User: I have a 67-residue minibinder designed against FliS, a bacterial flagellar secretion chaperone.

Target sequence: MMAATNHKQFDAYKNTEISTANQGKLIIMLYDGAIRFLRLAVENMDPRSYDVVNTNIIKAQDIITELMLSLNMEEGGEIAENLFNIYAYLKKRLLEANIAKDVATVDEVLKLLGDLRSAWEEVSQKEAGRPQAAATELRSQGASFSIQG

Starting design: SEREERERYKRLYQSFSPENQQGFFNFVEQAARNGDPRAIAIVDAVRAGDPEAEGALMEFVMEAIRQ

Computed backbone of the complex, before any changes:
Amino acid sequence: MMAATNHKQFDAYKNTEISTANQGKLIIMLYDGAIRFLRLAVENMDPRSYDVVNTNIIKAQDIITELMLSLNMEEGGEIAENLFNIYAYLKKRLLEANIAKDVATVDEVLKLLGDLRSAWEEVSQKEAGRPQAAATELRSQGASFSIQG
Amino acid sequence: SEREERERYKRLYQSFSPENQQGFFNFVEQAARNGDPRAIAIVDAVRAGDPEAEGALMEFVMEAIRQ
């Protein structure tokens, strides 16, 4: 039956579009962009190039905002809430770093972004082989990134 | 506005390294290969050098992330 075949193809198409492994790879690309901007800010941390620092910190903050907007707070539970709080903390620290022109604070954010990126990379690899294991890995990495406060 | 949002996505896309831009395009290209008509139109526009393609590409990527 032609209609049944078309319906099956349409369903398969929808499922492919929402793949968690593909989403993880896209999220990693956003992280790479933010990390690149912050490295450029650190490299240009000199009064003669503070305009470059301002621009790149703001670009990194914009990427973090997109990551926050992407969180599924209704379905994501504690993990989504923890990530939201971490992202809010990172944006705050970057604002403080930009005001103070403080390399050490940018480096702190770079380390945290790197740790989160590694967690997403592990999730992406396990999603390709074992979809159920991915949720457990994110919880483990999220707990290690908890902010004392 | 929708015009402001599309321009924001274009600027976001342009701010990424060529390697990341290629990664975003590869994702859209795979969606096009799977029959997504919007992804097909975006791939065609990119290959034609359409100045609006970059914003549409990034918008598609961000919508996929939110799903």

How does it sit on the target?

Expert: All the structures and binding effects I describe are computed, and none is measured. The binder covers a mostly helical face of FliS. Its Phe24, Phe27, Val61 and Ile65 gather around target Leu26, while its Phe16, Met62 and Ile65 touch target Leu30. Binder Arg8 and Arg66 both form salt bridges with target Glu66.

Each mutant is compared with its parent, the best design up to that point. Substitutions always refer to binder positions.

User: What does Val61→Tyr do?

Expert: Predicted affinity decreases. In helix 4, Val61 rests against target Leu26. Tyrosine keeps that contact and adds a hydrogen bond to the same residue's backbone, but binder Phe24 loses target Leu26 and binder Phe27 loses target Asn22. The larger ring probably crowds its neighbours, costing more than the new bond returns.

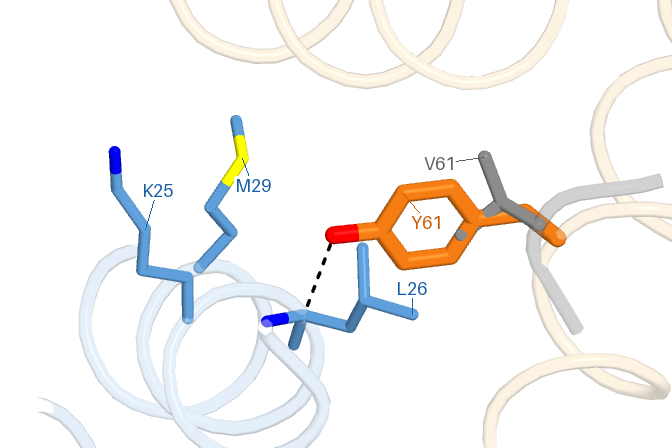
Val61→Tyr beside target Lys25, Leu26 and Met29, with the old side chain gray, the new one orange and target residues blue. These views use one predicted model apiece and draw its polar contacts as dashes; only those that persist from model to model count as bonds in the text.

User: What about Ser15→Thr + Gly23→Asn + Arg33→Glu?

Expert: The predicted effect is strongly negative, and no reliable binding pose emerges. In the parent, Ser15 in helix 1 touches target Phe37. In helix 2, Gly23 grazes target Met29 and Arg33 has no lasting target contact. Adding a side chain at the glycine could cause crowding, but the three substitutions cannot be judged separately.

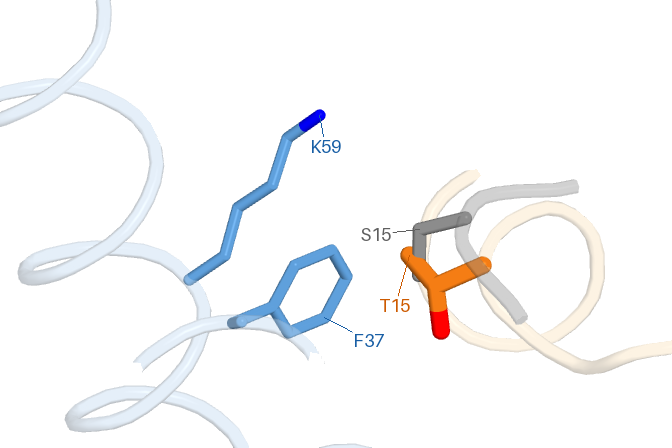
Ser15→Thr with target Phe37 and Lys59.

User: And Ile65→Asn?

Expert: Predicted affinity decreases sharply, leaving the binder's placement uncertain. Ile65, in helix 4, lies against target Leu26 and Leu30, and its backbone hydrogen-bonds to target Gln23. Asparagine is similar in size but polar, and leucine side chains offer its amide no hydrogen-bond partners. That mismatch is the likely cause.

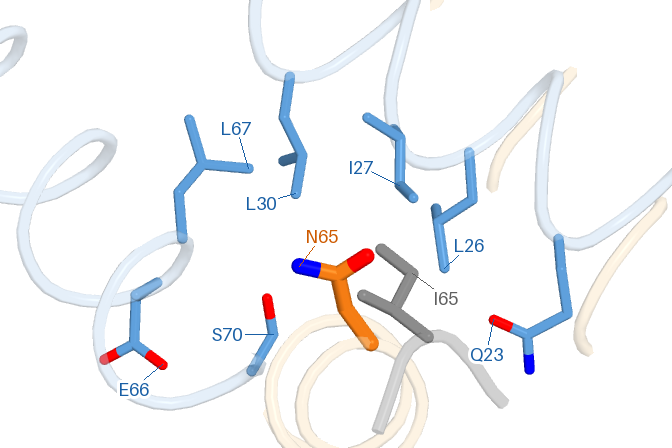
Ile65→Asn among target Gln23, Leu26, Ile27, Leu30 and Ser70.

User: How does Leu12→Lys fare?

Expert: Its predicted effect is negative. Leu12, in helix 1, only brushes target Ile63. Lysine forms a salt bridge with target Glu66, but the pose shifts and binder Met62 comes away from target Leu30. An exposed ion pair competes with water and may be poor compensation for lost hydrophobic packing.

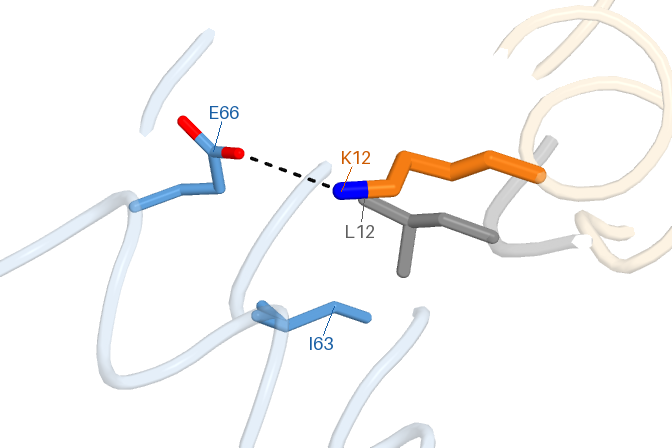
Leu12→Lys with target Ile63 and Glu66.

User: What happens with Phe16→Leu + Phe24→Val + Ile65→Tyr?

Expert: There is a large decrease in predicted affinity, with no dependable pose. The parent's Phe16, in a loop, covers target Leu30, Gly33 and Ile63, and its Phe24, in helix 2, covers target Leu26 and Met29. Both shrink while Ile65 grows, reshaping much of the hydrophobic contact surface at once. No single substitution can be assigned the loss.

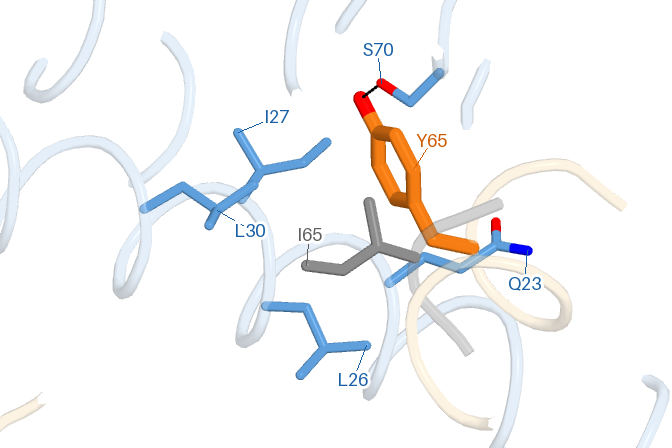
Ile65→Tyr with target Gln23, Leu26, Ile27, Leu30 and Ser70.

User: And Phe16→Lys + Pro37→Ala + Ile65→Val?

Expert: The predicted effect is strongly negative, and the complex cannot be modelled with confidence. Lysine puts a charge where Phe16 meets hydrophobic target residues, and valine shortens the side chain facing target Leu26 and Leu30. Pro37, in helix 3, makes no regular target contact but could help shape the binder. Any of these might contribute.

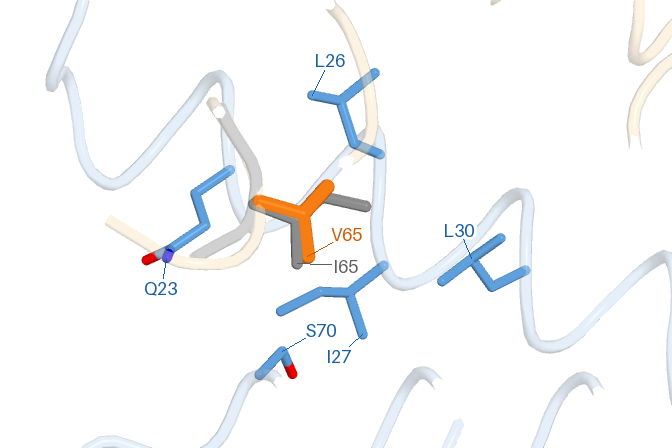
Ile65→Val, laid onto the parent's pose, near target Gln23, Leu26, Ile27 and Leu30.

User: What does Leu12→Arg do?

Expert: Predicted affinity decreases steeply. Where leucine skims target Ile63, arginine lies against target Glu66 and forms a salt bridge with it. The pose shifts, bringing binder Arg6, Pro37 and Arg38 onto target Asp11, Tyr13 and Phe10, respectively. These gains do not explain the loss, though the lysine result also suggests that positive charge suits this position poorly.

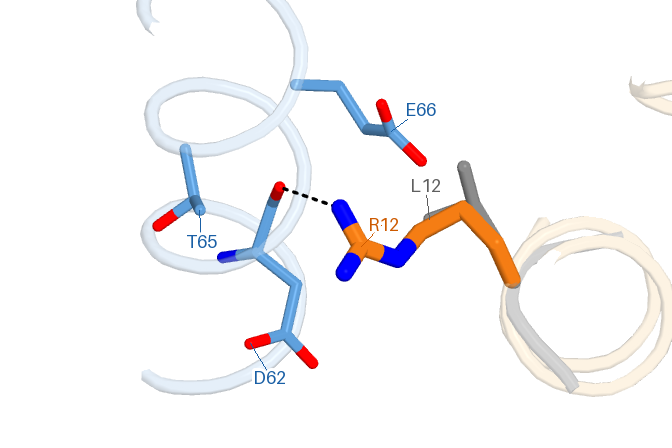
Leu12→Arg with target Asp62, Thr65 and Glu66, the old binder laid onto the new pose.

User: How about Phe60→Gln?

Expert: The predicted effect is negative and large. Neither side chain at this helix 4 position touches the target consistently, yet the pose moves and binder Phe16 loses target Leu30. Phe60 may support the binder's own fold, so that a polar replacement disturbs the interface indirectly.

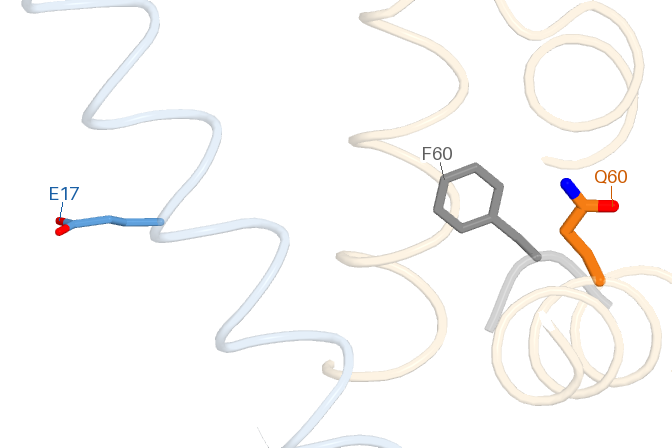
Phe60→Gln with target Glu17.

User: And Phe24→Ile?

Expert: This greatly decreases predicted affinity, and no trustworthy pose remains. Phe24 spreads its flat ring over target Leu26 and Met29. Isoleucine is hydrophobic too, but shorter and branched near the backbone, so it probably cannot fill the same space.

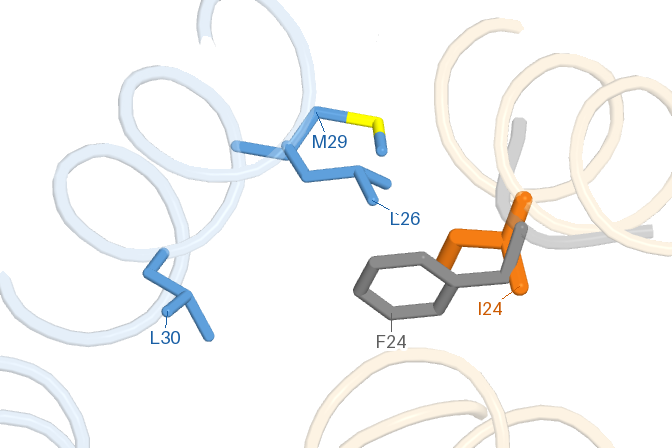
Phe24→Ile with target Leu26, Met29 and Leu30.

User: What comes of Asp36→Glu?

Expert: Predicted affinity is essentially unchanged. Asp36, in a loop, sits near the like charge of target Glu17, whereas the longer glutamate hydrogen-bonds to the backbone of target Ser19 in a shifted pose. Elsewhere, binder Arg6 gains a salt bridge with target Asp11, but binder Arg66 loses its own and Phe24 leaves target Leu26. Gains and losses seem to cancel, and the starting design remains the parent.

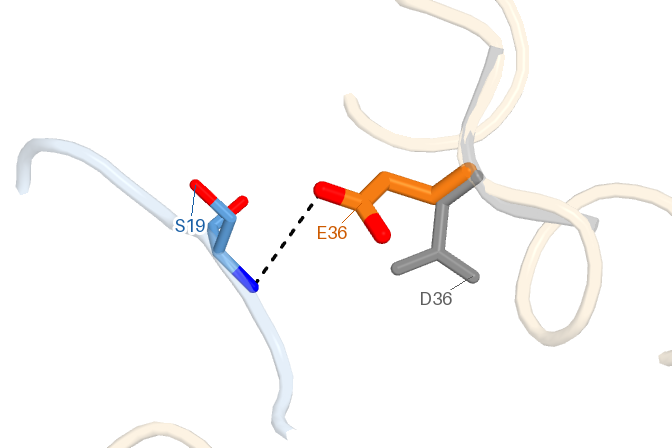
Asp36→Glu with target Ser19, the old binder laid onto the new pose.

User: What about Phe16→Tyr?

Expert: A large decrease in affinity is predicted, with no well-defined pose. Tyrosine adds just a hydroxyl to the ring that meets target Leu30, Gly33 and Ile63. This nonpolar patch may have neither room nor a hydrogen-bond partner for it.

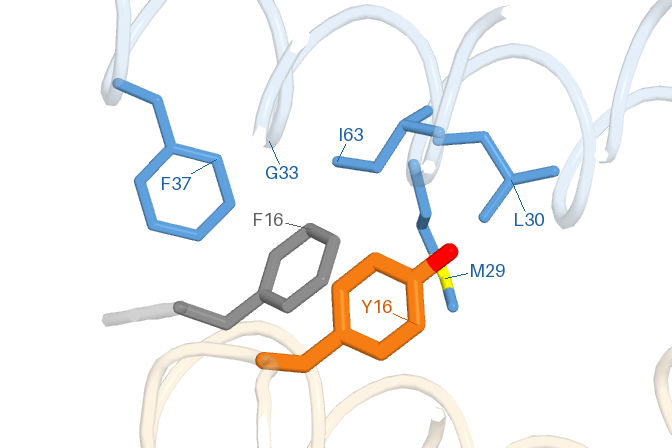
Phe16→Tyr among target Met29, Leu30, Gly33, Phe37 and Ile63.

User: How does Phe16→Leu + Asn20→Ser + Ala64→Met fare?

Expert: Predicted affinity increases, and this mutant becomes the parent. Leu16 makes only light contact with target Phe37 and Ile63, and Ser20, in helix 2, gives up the asparagine's hydrogen bond to the backbone of target Met29. In helix 4, Met64 settles against target Leu26, which alanine hardly reaches.

The pose shifts, so binder Phe24 gains target Leu30 and binder Ser17 meets target Arg36. Binder Ser15 leaves target Phe37, and binder Arg66 loses its salt bridge. Fuller coverage of the two target leucines could explain the gain, but the credit belongs to the combination.

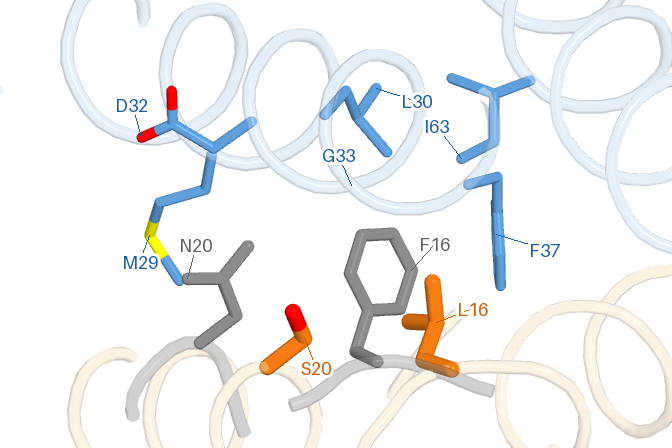
Phe16→Leu + Asn20→Ser with target Met29, Leu30, Asp32, Gly33, Phe37 and Ile63.

User: What does Met58→Trp do to that parent?

Expert: The predicted effect is strongly negative. Met58, in helix 4, just reaches target Leu30. Tryptophan makes firmer contact there, and binder Ser15 regains target Phe37, but binder Met64 loses target Leu26. The bulky indole may disturb the way this helix lies on FliS.

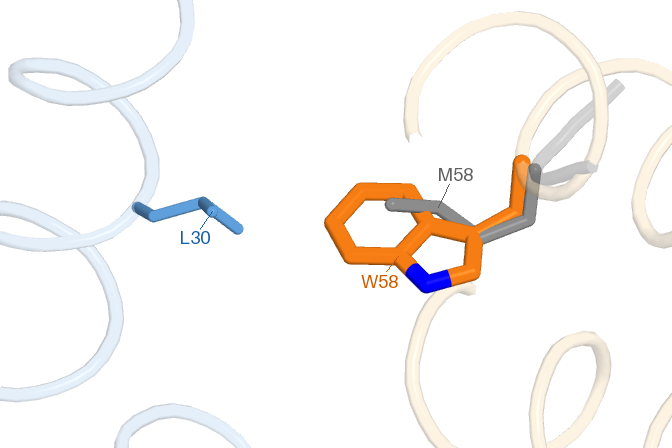
Met58→Trp with target Leu30.

User: And Leu12→Gln + Phe27→Ile + Ile65→His?

Expert: Predicted affinity decreases greatly, and the pose becomes unreliable. In this parent, Leu12 rests on target Glu66, Phe27 in helix 2 on target Asn22 and Leu26, and Ile65 on target Leu26, Ile27 and Leu30. Two of these turn polar and the other loses its ring. Histidine may share asparagine's difficulty at position 65, though this mutant cannot isolate that.

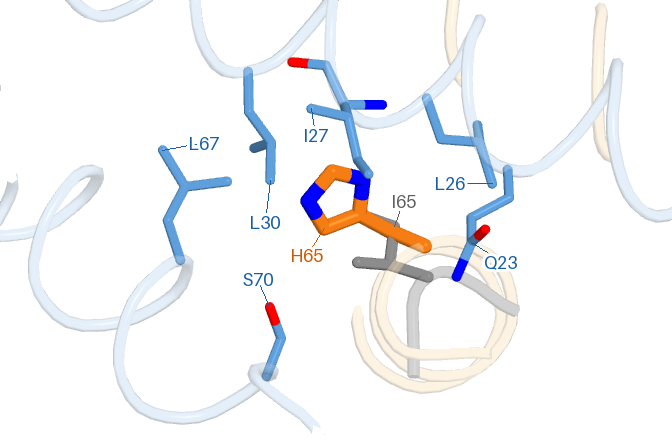
Ile65→His, laid onto the parent's pose, near target Gln23, Leu26, Ile27 and Leu30.

User: What happens with Met64→His?

Expert: The predicted effect is negative. Methionine lies against target Leu26, while histidine only grazes it, along with target Ser19 and Gln23. Binder Ser15 recovers target Phe37 and binder Arg66 recovers its salt bridge, evidently without making up the difference. A flexible nonpolar chain seems to suit the leucine better than a polar ring.

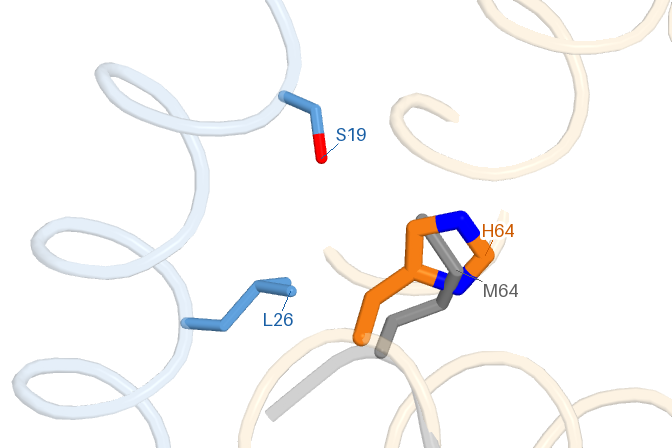
Met64→His with target Ser19 and Leu26.

User: How about Arg66→Lys?

Expert: Predicted affinity increases, so the lysine is carried forward. Both residues, in the binder's C-terminal loop, are positive and lie against target Ser70, and the parent already lacks the salt bridge to target Glu66. The contacts do not account for the gain.

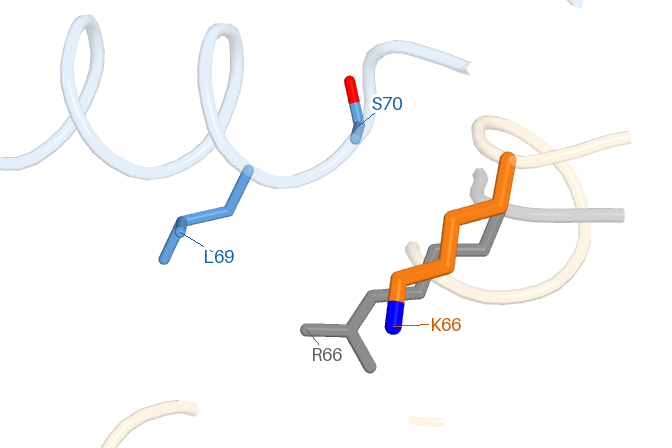
Arg66→Lys with target Leu69 and Ser70.

User: And Leu12→Phe?

Expert: The predicted effect is positive, making this the new parent. Leucine rests on target Glu66, while phenylalanine also reaches target Leu30 and Ile63. As the pose adjusts, binder Leu16 closes onto target Ile63, and binder Ser17 moves from target Arg36 to Phe37. The ring appears to fill hydrophobic space that lysine and arginine, drawn toward the glutamate in the earlier parent, leave unused.

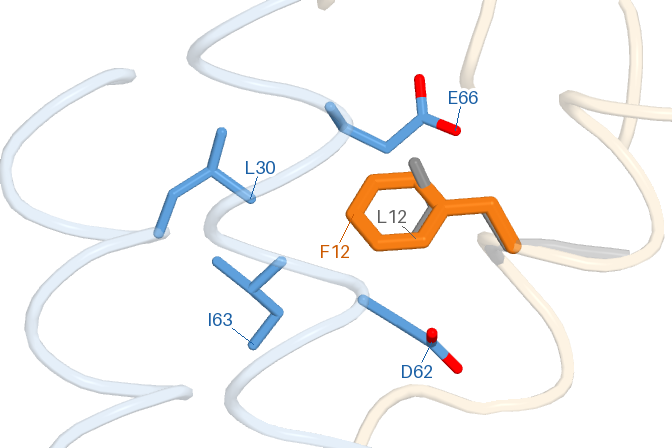
Leu12→Phe with target Leu30, Asp62, Ile63 and Glu66, the old binder laid onto the new pose.

User: What does Arg38→Leu do?

Expert: It leaves predicted affinity about level, and the parent stays. Neither residue at this helix 3 position holds a target contact, which is probably why removing the charge matters so little.

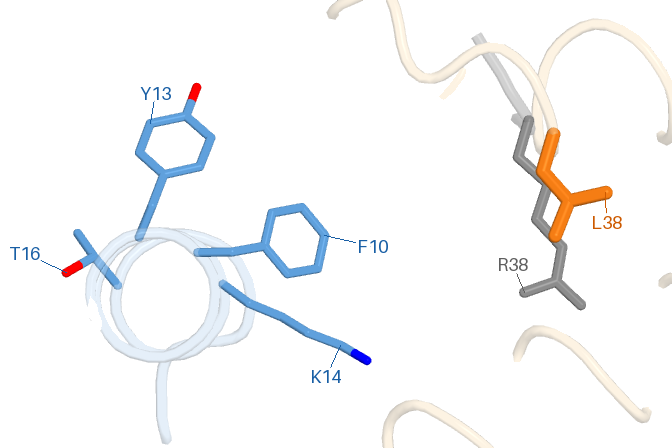
Arg38→Leu with target Phe10, Tyr13, Lys14 and Thr16.

User: And Arg6→Met?

Expert: The predicted effect is neutral, so the arginine is kept. In this parent, Arg6 in helix 1 has no persistent partner on FliS, and methionine finds none either.

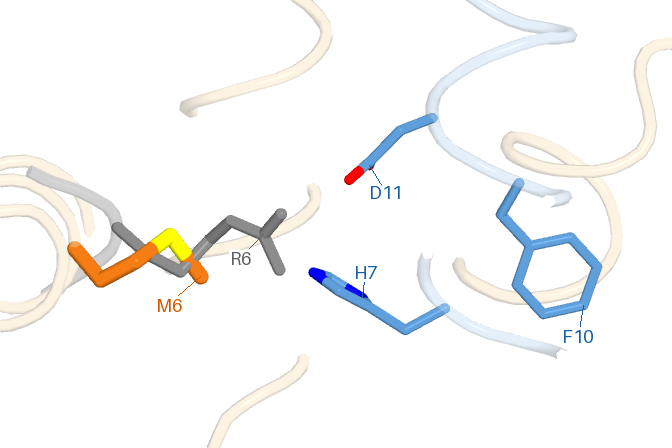
Arg6→Met with target His7, Phe10 and Asp11.

User: Which design is best overall?

Expert: The one carrying Leu12→Phe + Phe16→Leu + Asn20→Ser + Ala64→Met + Arg66→Lys. Its predicted affinity is far above that of the starting design, and its interface is modelled with confidence.

Final design: SEREERERYKRFYQSLSPESQQGFFNFVEQAARNGDPRAIAIVDAVRAGDPEAEGALMEFVMEMIKQ

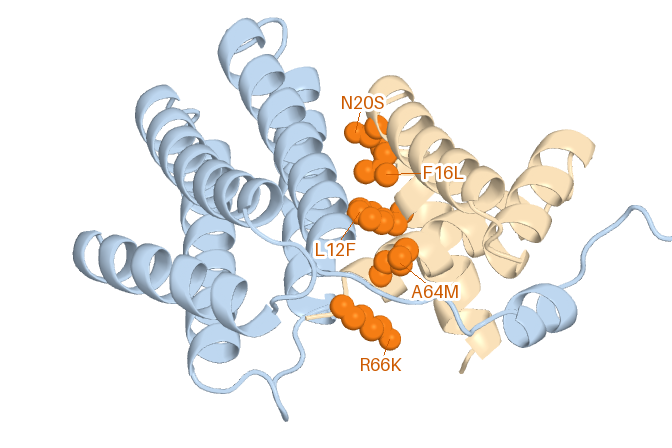
The whole final complex, with the target pale blue, the binder pale orange and side chains that differ from the start as orange spheres.

User: So what does FliS want from a binder?

Expert: The predictions favor close hydrophobic coverage of target Leu26 and Leu30, extending to Met29 and Ile63. Binder Phe24 and Ile65 span both leucines, and even isoleucine at 24 or asparagine at 65 is strongly disfavored. Binder Phe27, Val61 and Met64 surround target Leu26, while Phe12 and Met62 cover target Leu30. Position 12 does best with an aromatic ring, and 64 prefers methionine to histidine. Position 16 appears to need a nonpolar side chain, with leucine serving in the final combination.

Around the edge, binder Arg8 pairs with target Glu66, lysine is favored at binder position 66, and binder Gln67 meets target Ser70 and Trp120. Binder positions 6 and 38 tolerate the substitutions tried.

The predictions argue against positive charge at binder position 12, a hydroxyl on the ring at 16, bulky aromatics at 58 or 61, and glutamine in place of Phe60. On this surface, they favor preserving the hydrophobic fit over adding a hydrogen bond or salt bridge that disturbs it.